Side-chain replacements in a minibinder against an anti-sigma factor antagonist

The target, an anti-sigma factor antagonist from Micromonosporaceae (possibly one domain of it), had the sequence: MELLLSSEQGHDCTIVAVTGDLDLSTSHQLRRRLQTAIEEGARQVVVDLGGVGFMDSSALGMLVVTFKQLRNLGGRLCLAAPRGITRTVIEITAVDKAIDVYDTVAEAEASAAGR

The starting minibinder, of 89 residues, had the sequence: MSEEEREEVERIREKFPFPIADILDLGEDEIYVFVDRYKNKKGETKYLVVIYRFDKETGRLIVTRMYPVSSEEELEEVLRKIKEEIERQ

The two are predicted to dock like this:
Amino acid sequence: MELLLSSEQGHDCTIVAVTGDLDLSTSHQLRRRLQTAIEEGARQVVVDLGGVGFMDSSALGMLVVTFKQLRNLGGRLCLAAPRGITRTVIEITAVDKAIDVYDTVAEAEASAAGR
Amino acid sequence: MSEEEREEVERIREKFPFPIADILDLGEDEIYVFVDRYKNKKGETKYLVVIYRFDKETGRLIVTRMYPVSSEEELEEVLRKIKEEIERQ
């Protein structure tokens, strides 16, 4: 199954929007897109989870690895608009204690302003 | 624990629990909750929620509980109960 991915420049950040389920079989597509963005110079990255219906712990682990990569480069990764089971998985794994999570993409963009 | 569930726990242990445990840098005796979706031998979608304890001395994740579930509705219920237990203490 393939994800639908799009990237756009937001206010002082790069926004990567994801539609579909994130699991072992699909997360490599998002990882590659994030890696490409970083290689092109992105340092403030918002992953928009508004279109994600399910996310397992393997996909979440990939996001945490990318978060640390960006932090080591002086940047930041944050998550926006998780819903349903996806939000619950982020909370129960405590990833939201390490990675900033916003209810909306607009809030995530505002957090990147002036960074 | 059924043979199928035991096999799936081993696949999880071999594939994915390390990145989250290593990255969050949580303390000794911290509980890690992992959610897995897989297909069984009949092709049916199943879910497994595994509770690990990280043993800092050995660097290993030790399964302390597991919850096999057959639907997203059951999965949400199990996750809610686990979240409530975590929030109590």

The site combined a hydrophobic surface, including target F54, I85, V89 and I92, with an acidic patch at D21, D23 and D56 and a helix running from S57 through K68. The binder laid its first strand beside target S57, its second helix against target V64 and K68, and its third helix along target I85 to I92. Every structure and every judgment of binding here was computed, and none was measured. Each variant was made from the best design so far, called the reference, and compared with it.

1. The first variant replaced F with L at position 16 and P with F at position 19, both in a binder loop. F16 had rested against target L24 and S58, while P19 had no persistent contact. Predicted binding was essentially unchanged, and the starting design remained the reference. L16 made no steady contact, but F19 reached target S57, so the new ring may have compensated for the lost one.

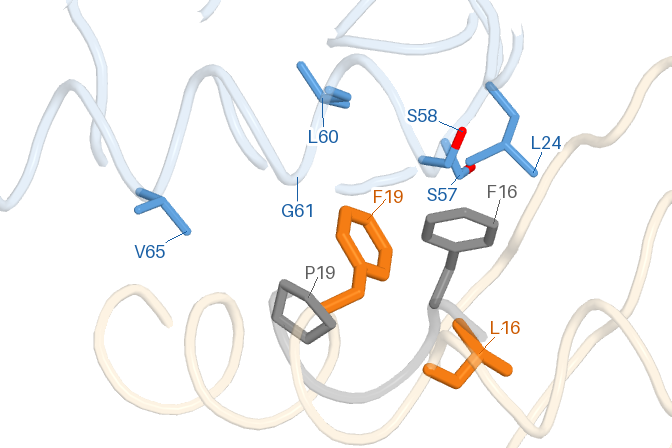
F to L at position 16 and P to F at position 19 near target L24, S57 and S58, with old side chains in gray, new ones in orange and target residues in blue. In every panel, a dashed line is a polar contact in that particular model; only those that persist from model to model count as bonds in the text.

2. Y to K at position 47 altered a residue of the second strand that had lain against target F54. The result was a large predicted loss. The variant could not be placed reliably on the target, probably because a flexible, charged lysine was a poor substitute for an aromatic ring beside an exposed phenylalanine.

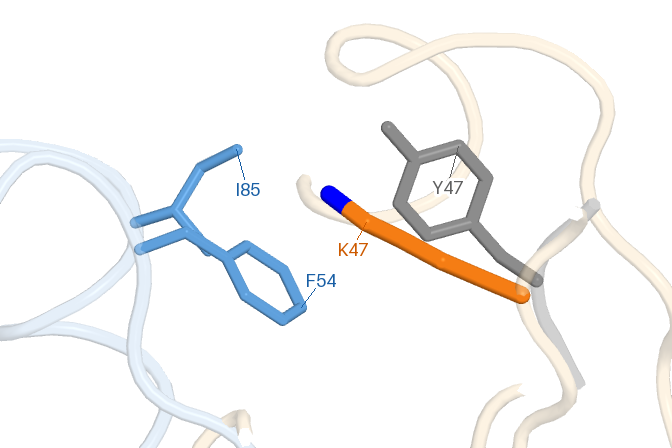
Y to K at position 47, overlaid on the reference pose, with target F54 and I85.

3. The next replacements were K to R at position 15, I to S at position 23, L to I at position 75 and L to T at position 79. K15 had grazed target L24, and I23 had met target V64 and K68. L75 had covered target F54 and I85, and L79 target T88 and I92. This variant scored far below the reference. No dependable complex emerged. Two hydrophobic contact residues had become smaller and polar, a plausible cause, although no single replacement could be blamed.

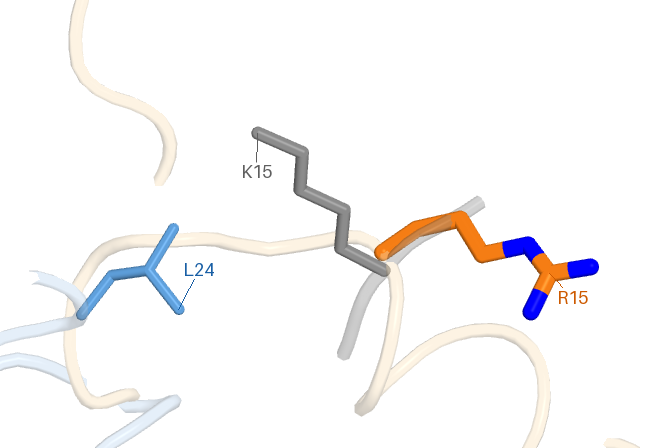
K to R at position 15, overlaid on the reference pose, beside target L24.

4. This variant combined I to V at positions 20 and 23, L to Y at position 79 and I to F at position 86. I20 had lacked a steady contact, I23 had touched target V64 and K68, L79 had touched target T88 and I92, and I86 had just reached target I92. It was a much poorer predicted binder, with no well-defined placement. Two new rings may have crowded target I92, or the shorter valines may have loosened the second helix.

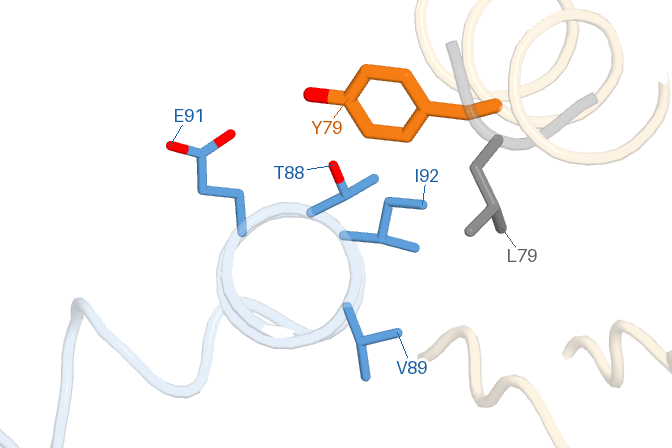
L to Y at position 79, with target T88, V89, E91 and I92.

5. F to M at position 34 changed a first-strand residue that had leaned on target S57. The replacement was predicted to strengthen binding greatly, and the variant became the reference. M34 still met target S57, and the new contacts arose elsewhere: binder P19 reached target G61, and binder I20 reached target L60 and V95. The slimmer, more flexible methionine may have let the neighboring loop and helix settle onto the target.

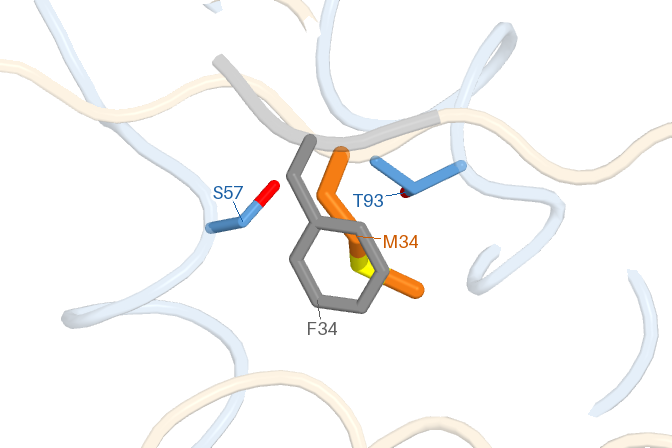
F to M at position 34, with target S57 and T93.

6. F to Y at position 16 added a hydroxyl to a ring that now sat against target S57 and S58. The variant scored below the reference. Y16 lay against target L24 instead, while binder I20 lost target L60 and V95, and binder L24 lost target A94. Accommodating the hydroxyl may have displaced the loop and the helix that followed it.

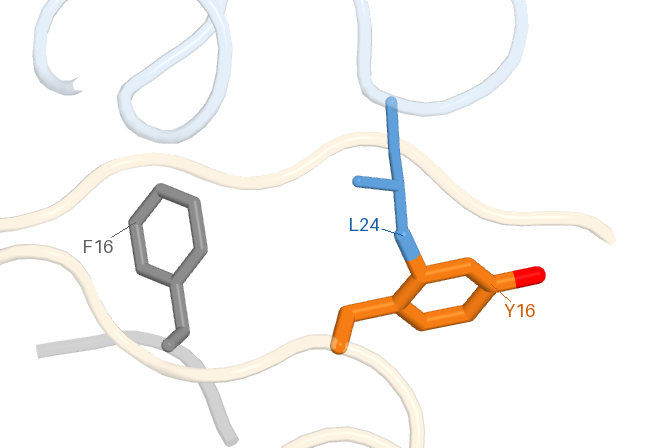
F to Y at position 16 beside target L24, with the old binder overlaid on the new pose.

7. F to W at position 16 and P to Y at position 19 accompanied L to I at position 75 and E to D at position 76. F16 had contacted target S57 and S58, P19 target G61 and V65, L75 target F54 and I85, and E76 target I85. The set was computed to be highly unfavorable, and the binder's placement became uncertain. Added bulk in the loop could have been responsible, as could the altered shape and reach of the side chains facing target I85.

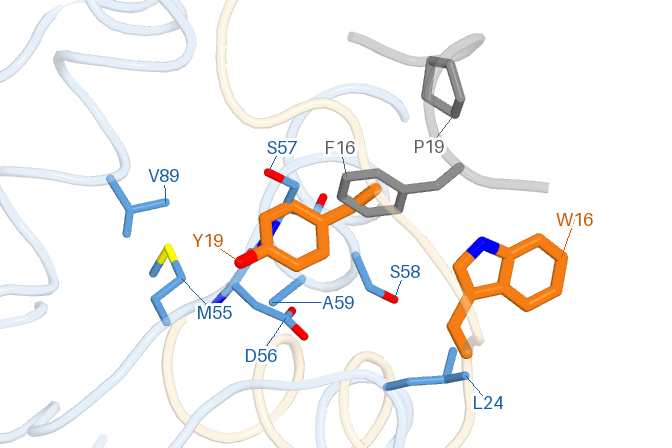
F to W at position 16 and P to Y at position 19, overlaid on the reference pose, near target L24, D56, S57 and S58.

8. The replacements here were F to Y at position 16, D to E at position 22, R to N at position 37 and L to Y at position 75. F16 had touched target S57 and S58, D22 had paired with target K68, and L75 had covered target F54 and I85. R37 had formed salt bridges with target D21 and D23, touched F54 and made a backbone hydrogen bond to D56. A large predicted loss followed, without a reliable model of the complex. Neutral asparagine could not form those salt bridges, but its effect was confounded with the other replacements, including the tyrosine at 16, already computed to be unfavorable.

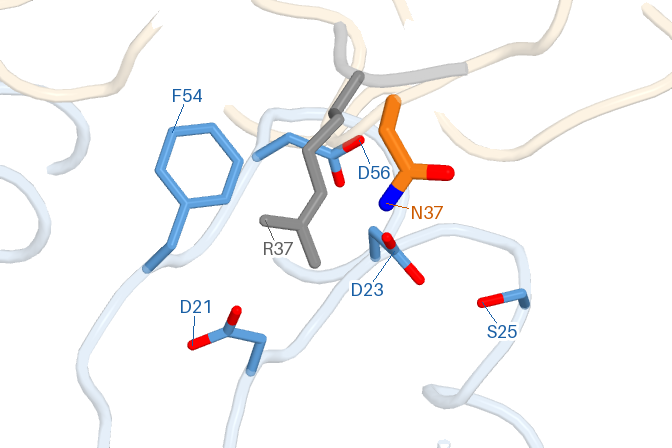
R to N at position 37, overlaid on the reference pose, with target D21, D23, F54 and D56.

9. P to H at position 19 was paired with D to A at position 36. P19 had met target G61 and V65, and D36 had sat close to the like-charged target D56. The pair gave a predicted gain and was carried forward. H19 touched target V65, A36 only brushed target D56, and binder F16 gained contact with that aspartate, although binder I23 lost target I99. Relief of charge repulsion was a likely explanation, but neither replacement was tested alone.

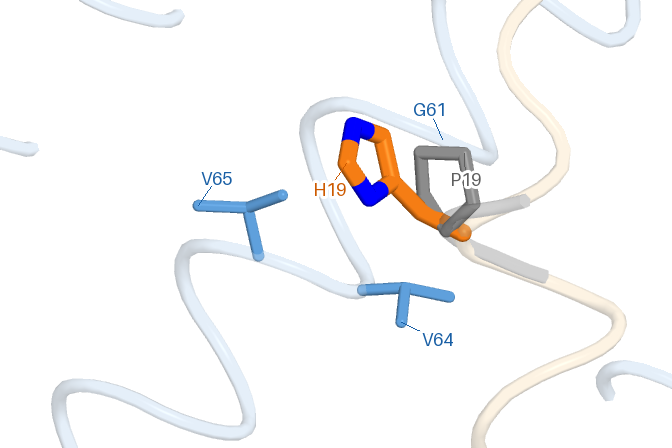
P to H at position 19, with target G61, V64 and V65.

10. L to Q at position 75 changed the third-helix residue lying over target F54 and I85. It was predicted to weaken binding severely. Q75 scarcely reached either residue. Binder L26 gained target A98, but other contacts loosened, including binder I23 with target A98 and binder L24 with target A94. A polar amide apparently could not fill this hydrophobic patch as leucine had.

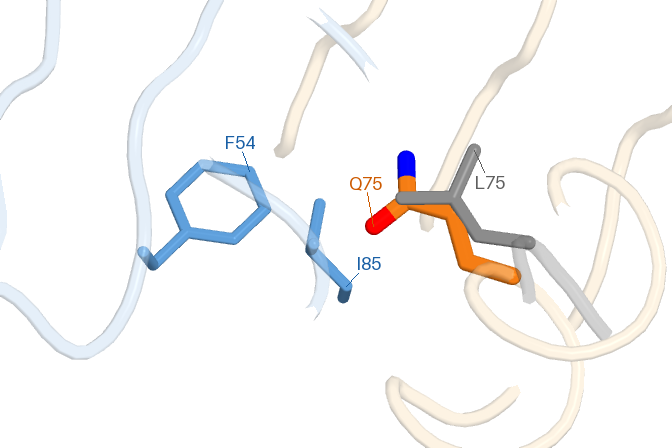
L to Q at position 75, with target F54 and I85.

11. This variant carried A to G at position 36, R to H at position 37, E to Q at position 76 and I to T at position 82. A36 had brushed target D56, R37 had bridged target D21 and D23, E76 had touched target I85, and I82 had touched target I92. It scored far below the reference and had no trustworthy placement. Histidine, shorter than arginine and mostly uncharged, probably could not sustain the salt bridges, though a more flexible strand or a polar residue beside target I92 may also have mattered.

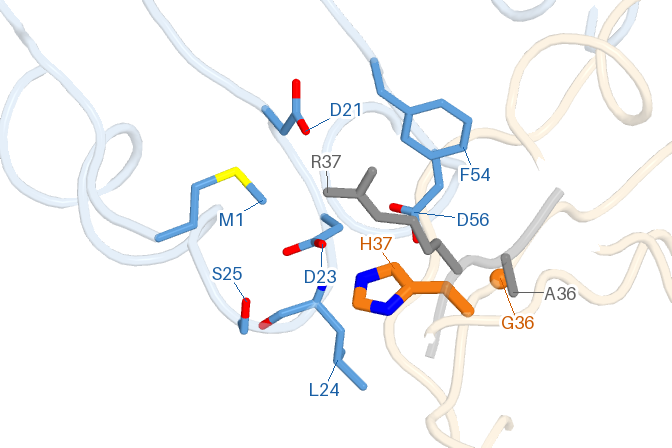
A to G at position 36 and R to H at position 37, overlaid on the reference pose, with target D21, D23, F54 and D56.

12. F to Y at position 16 was combined with E to R at position 30. F16 had by then contacted target L24, D56, S57 and S58, whereas E30, in a loop, had no lasting contact. The combination was computed to be strongly unfavorable. The binder adopted a different pose, with Y16 against target T88, E91 and I92 and hydrogen bonded to E91. R30 made no steady contact, so any contribution from the charge reversal was presumably indirect.

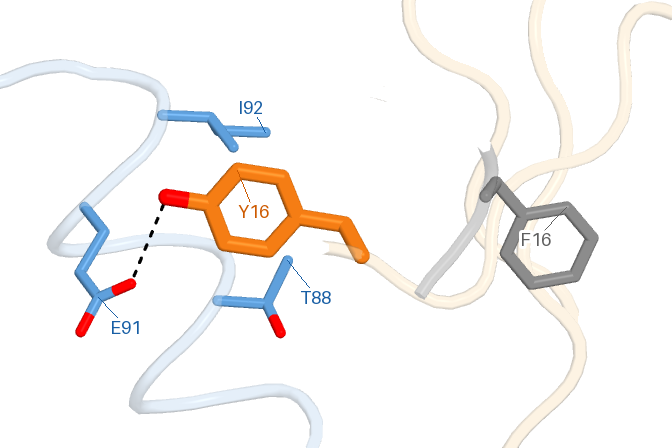
F to Y at position 16 with target T88, E91 and I92, the old binder overlaid on the new pose.

13. E to R at position 30 was next paired with P to L at position 68, in the third strand. Neither original residue had touched the target consistently. The variant was a far poorer predicted binder. L68 reached target F54, but the pose shifted, binder F16 lost target L24 and D56, and binder I23 lost target A98. R30 again found no steady partner. Both variants containing it had moved the binder, but the contacts did not explain why, and it was never isolated.

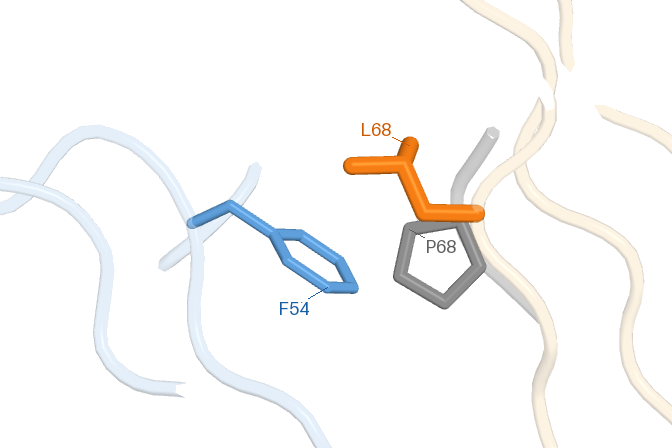
P to L at position 68 beside target F54, with the old binder overlaid on the new pose.

14. F to Y at position 16 and H to Y at position 19 changed the loop residues touching target L24, D56, S57 and S58 and target V65, respectively. The outcome was a large predicted loss. Y16 kept those contacts and hydrogen bonded to target D56, while Y19 met target S58 and G61 and hydrogen bonded to the backbone of M62. Binder I23 gained target G61, V65 and K68, but binder I20, I23 and L24 lost target V95, A98 and A94, respectively. The new hydrogen bonds may have come at the cost of the second helix's hydrophobic fit.

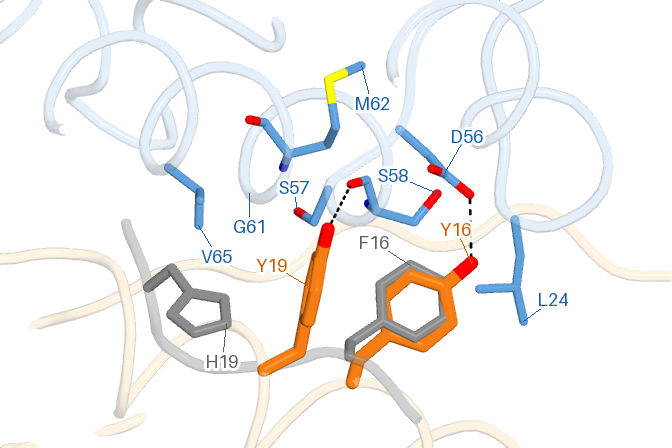
F to Y at position 16 and H to Y at position 19, with target L24, D56, S58, G61 and M62.

15. A to L at position 36 enlarged a side chain that had lightly touched target D56. The variant scored below the reference. L36 only skimmed target D56 and S57, while binder F16 lost both and binder I23 lost target A98. The leucine may have crowded the loop without adding useful contact of its own.

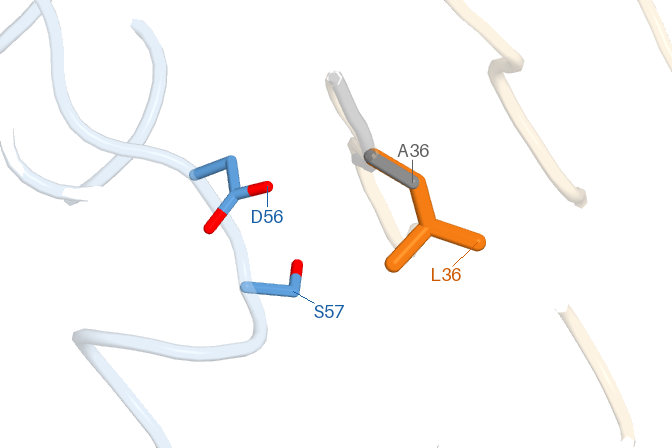
A to L at position 36, with target D56 and S57.

16. The replacements were I to V at position 12, G to V at position 27, D to G at position 29 and I to L at position 86. Only I86 had touched the target, marginally, at I92. The variant scored above the reference and replaced it. V27 met target A94, V12 and G29 made no steady contact, and L86 stayed marginal. As the pose shifted, binder P17, F18 and D22 gained target L24, S57 and V65, respectively, while binder I20, I23 and L24 lost target V95, A98 and A94. Valine at 27 may have supplied an alternative hydrophobic contact, but the gain could be assigned only to the set.

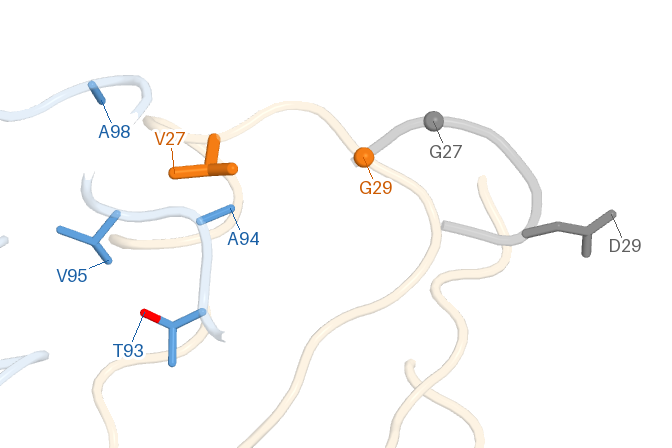
G to V at position 27 and D to G at position 29 near target T93, A94, V95 and A98, with the old binder overlaid on the new pose.

The best design retained the replacements of variants 5, 9 and 16. It scored far above the starting design, had a confidently modelled interface, and had the sequence: MSEEEREEVERVREKFPFHIADILDLVEGEIYVMVARYKNKKGETKYLVVIYRFDKETGRLIVTRMYPVSSEEELEEVLRKIKEELERQ

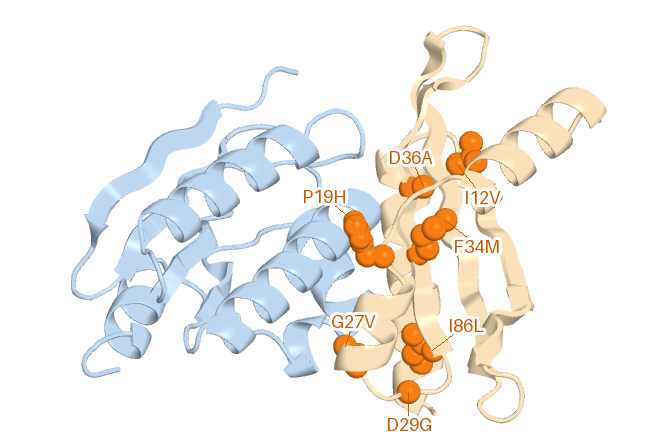
The final complex, with the target in pale blue, the binder in pale orange and side chains differing from the start as orange spheres.

Overall, the predictions favored a binder that covered target F54 and I85 with an aromatic residue at position 47 and leucine at 75; lysine and glutamine, respectively, each caused a large predicted loss alone. The modelled interface also rested on backbone hydrogen bonding between binder V35 and target S57, and on aliphatic V33, L79 and I82 of the binder around target I92. Charges were complementary, with binder R37 facing target D21 and D23, binder D22 and D25 facing target K68, and binder K83 facing target E91. These features were retained throughout the successive references, or emerged in them, without being tested singly.

Near target D56 and S57, the predictions favored methionine over phenylalanine at binder position 34 and a small, neutral residue at 36. Phenylalanine was preferred to tyrosine at 16, although leucine was tolerated alongside phenylalanine at 19. Histidine at 19 and valine at 27 were supported only in combination with other replacements. The predictions argued against polar side chains over the F54 patch, extra bulk at position 36 and, less certainly, an acid beside target D56, loss of arginine at 37 or its introduction at 30.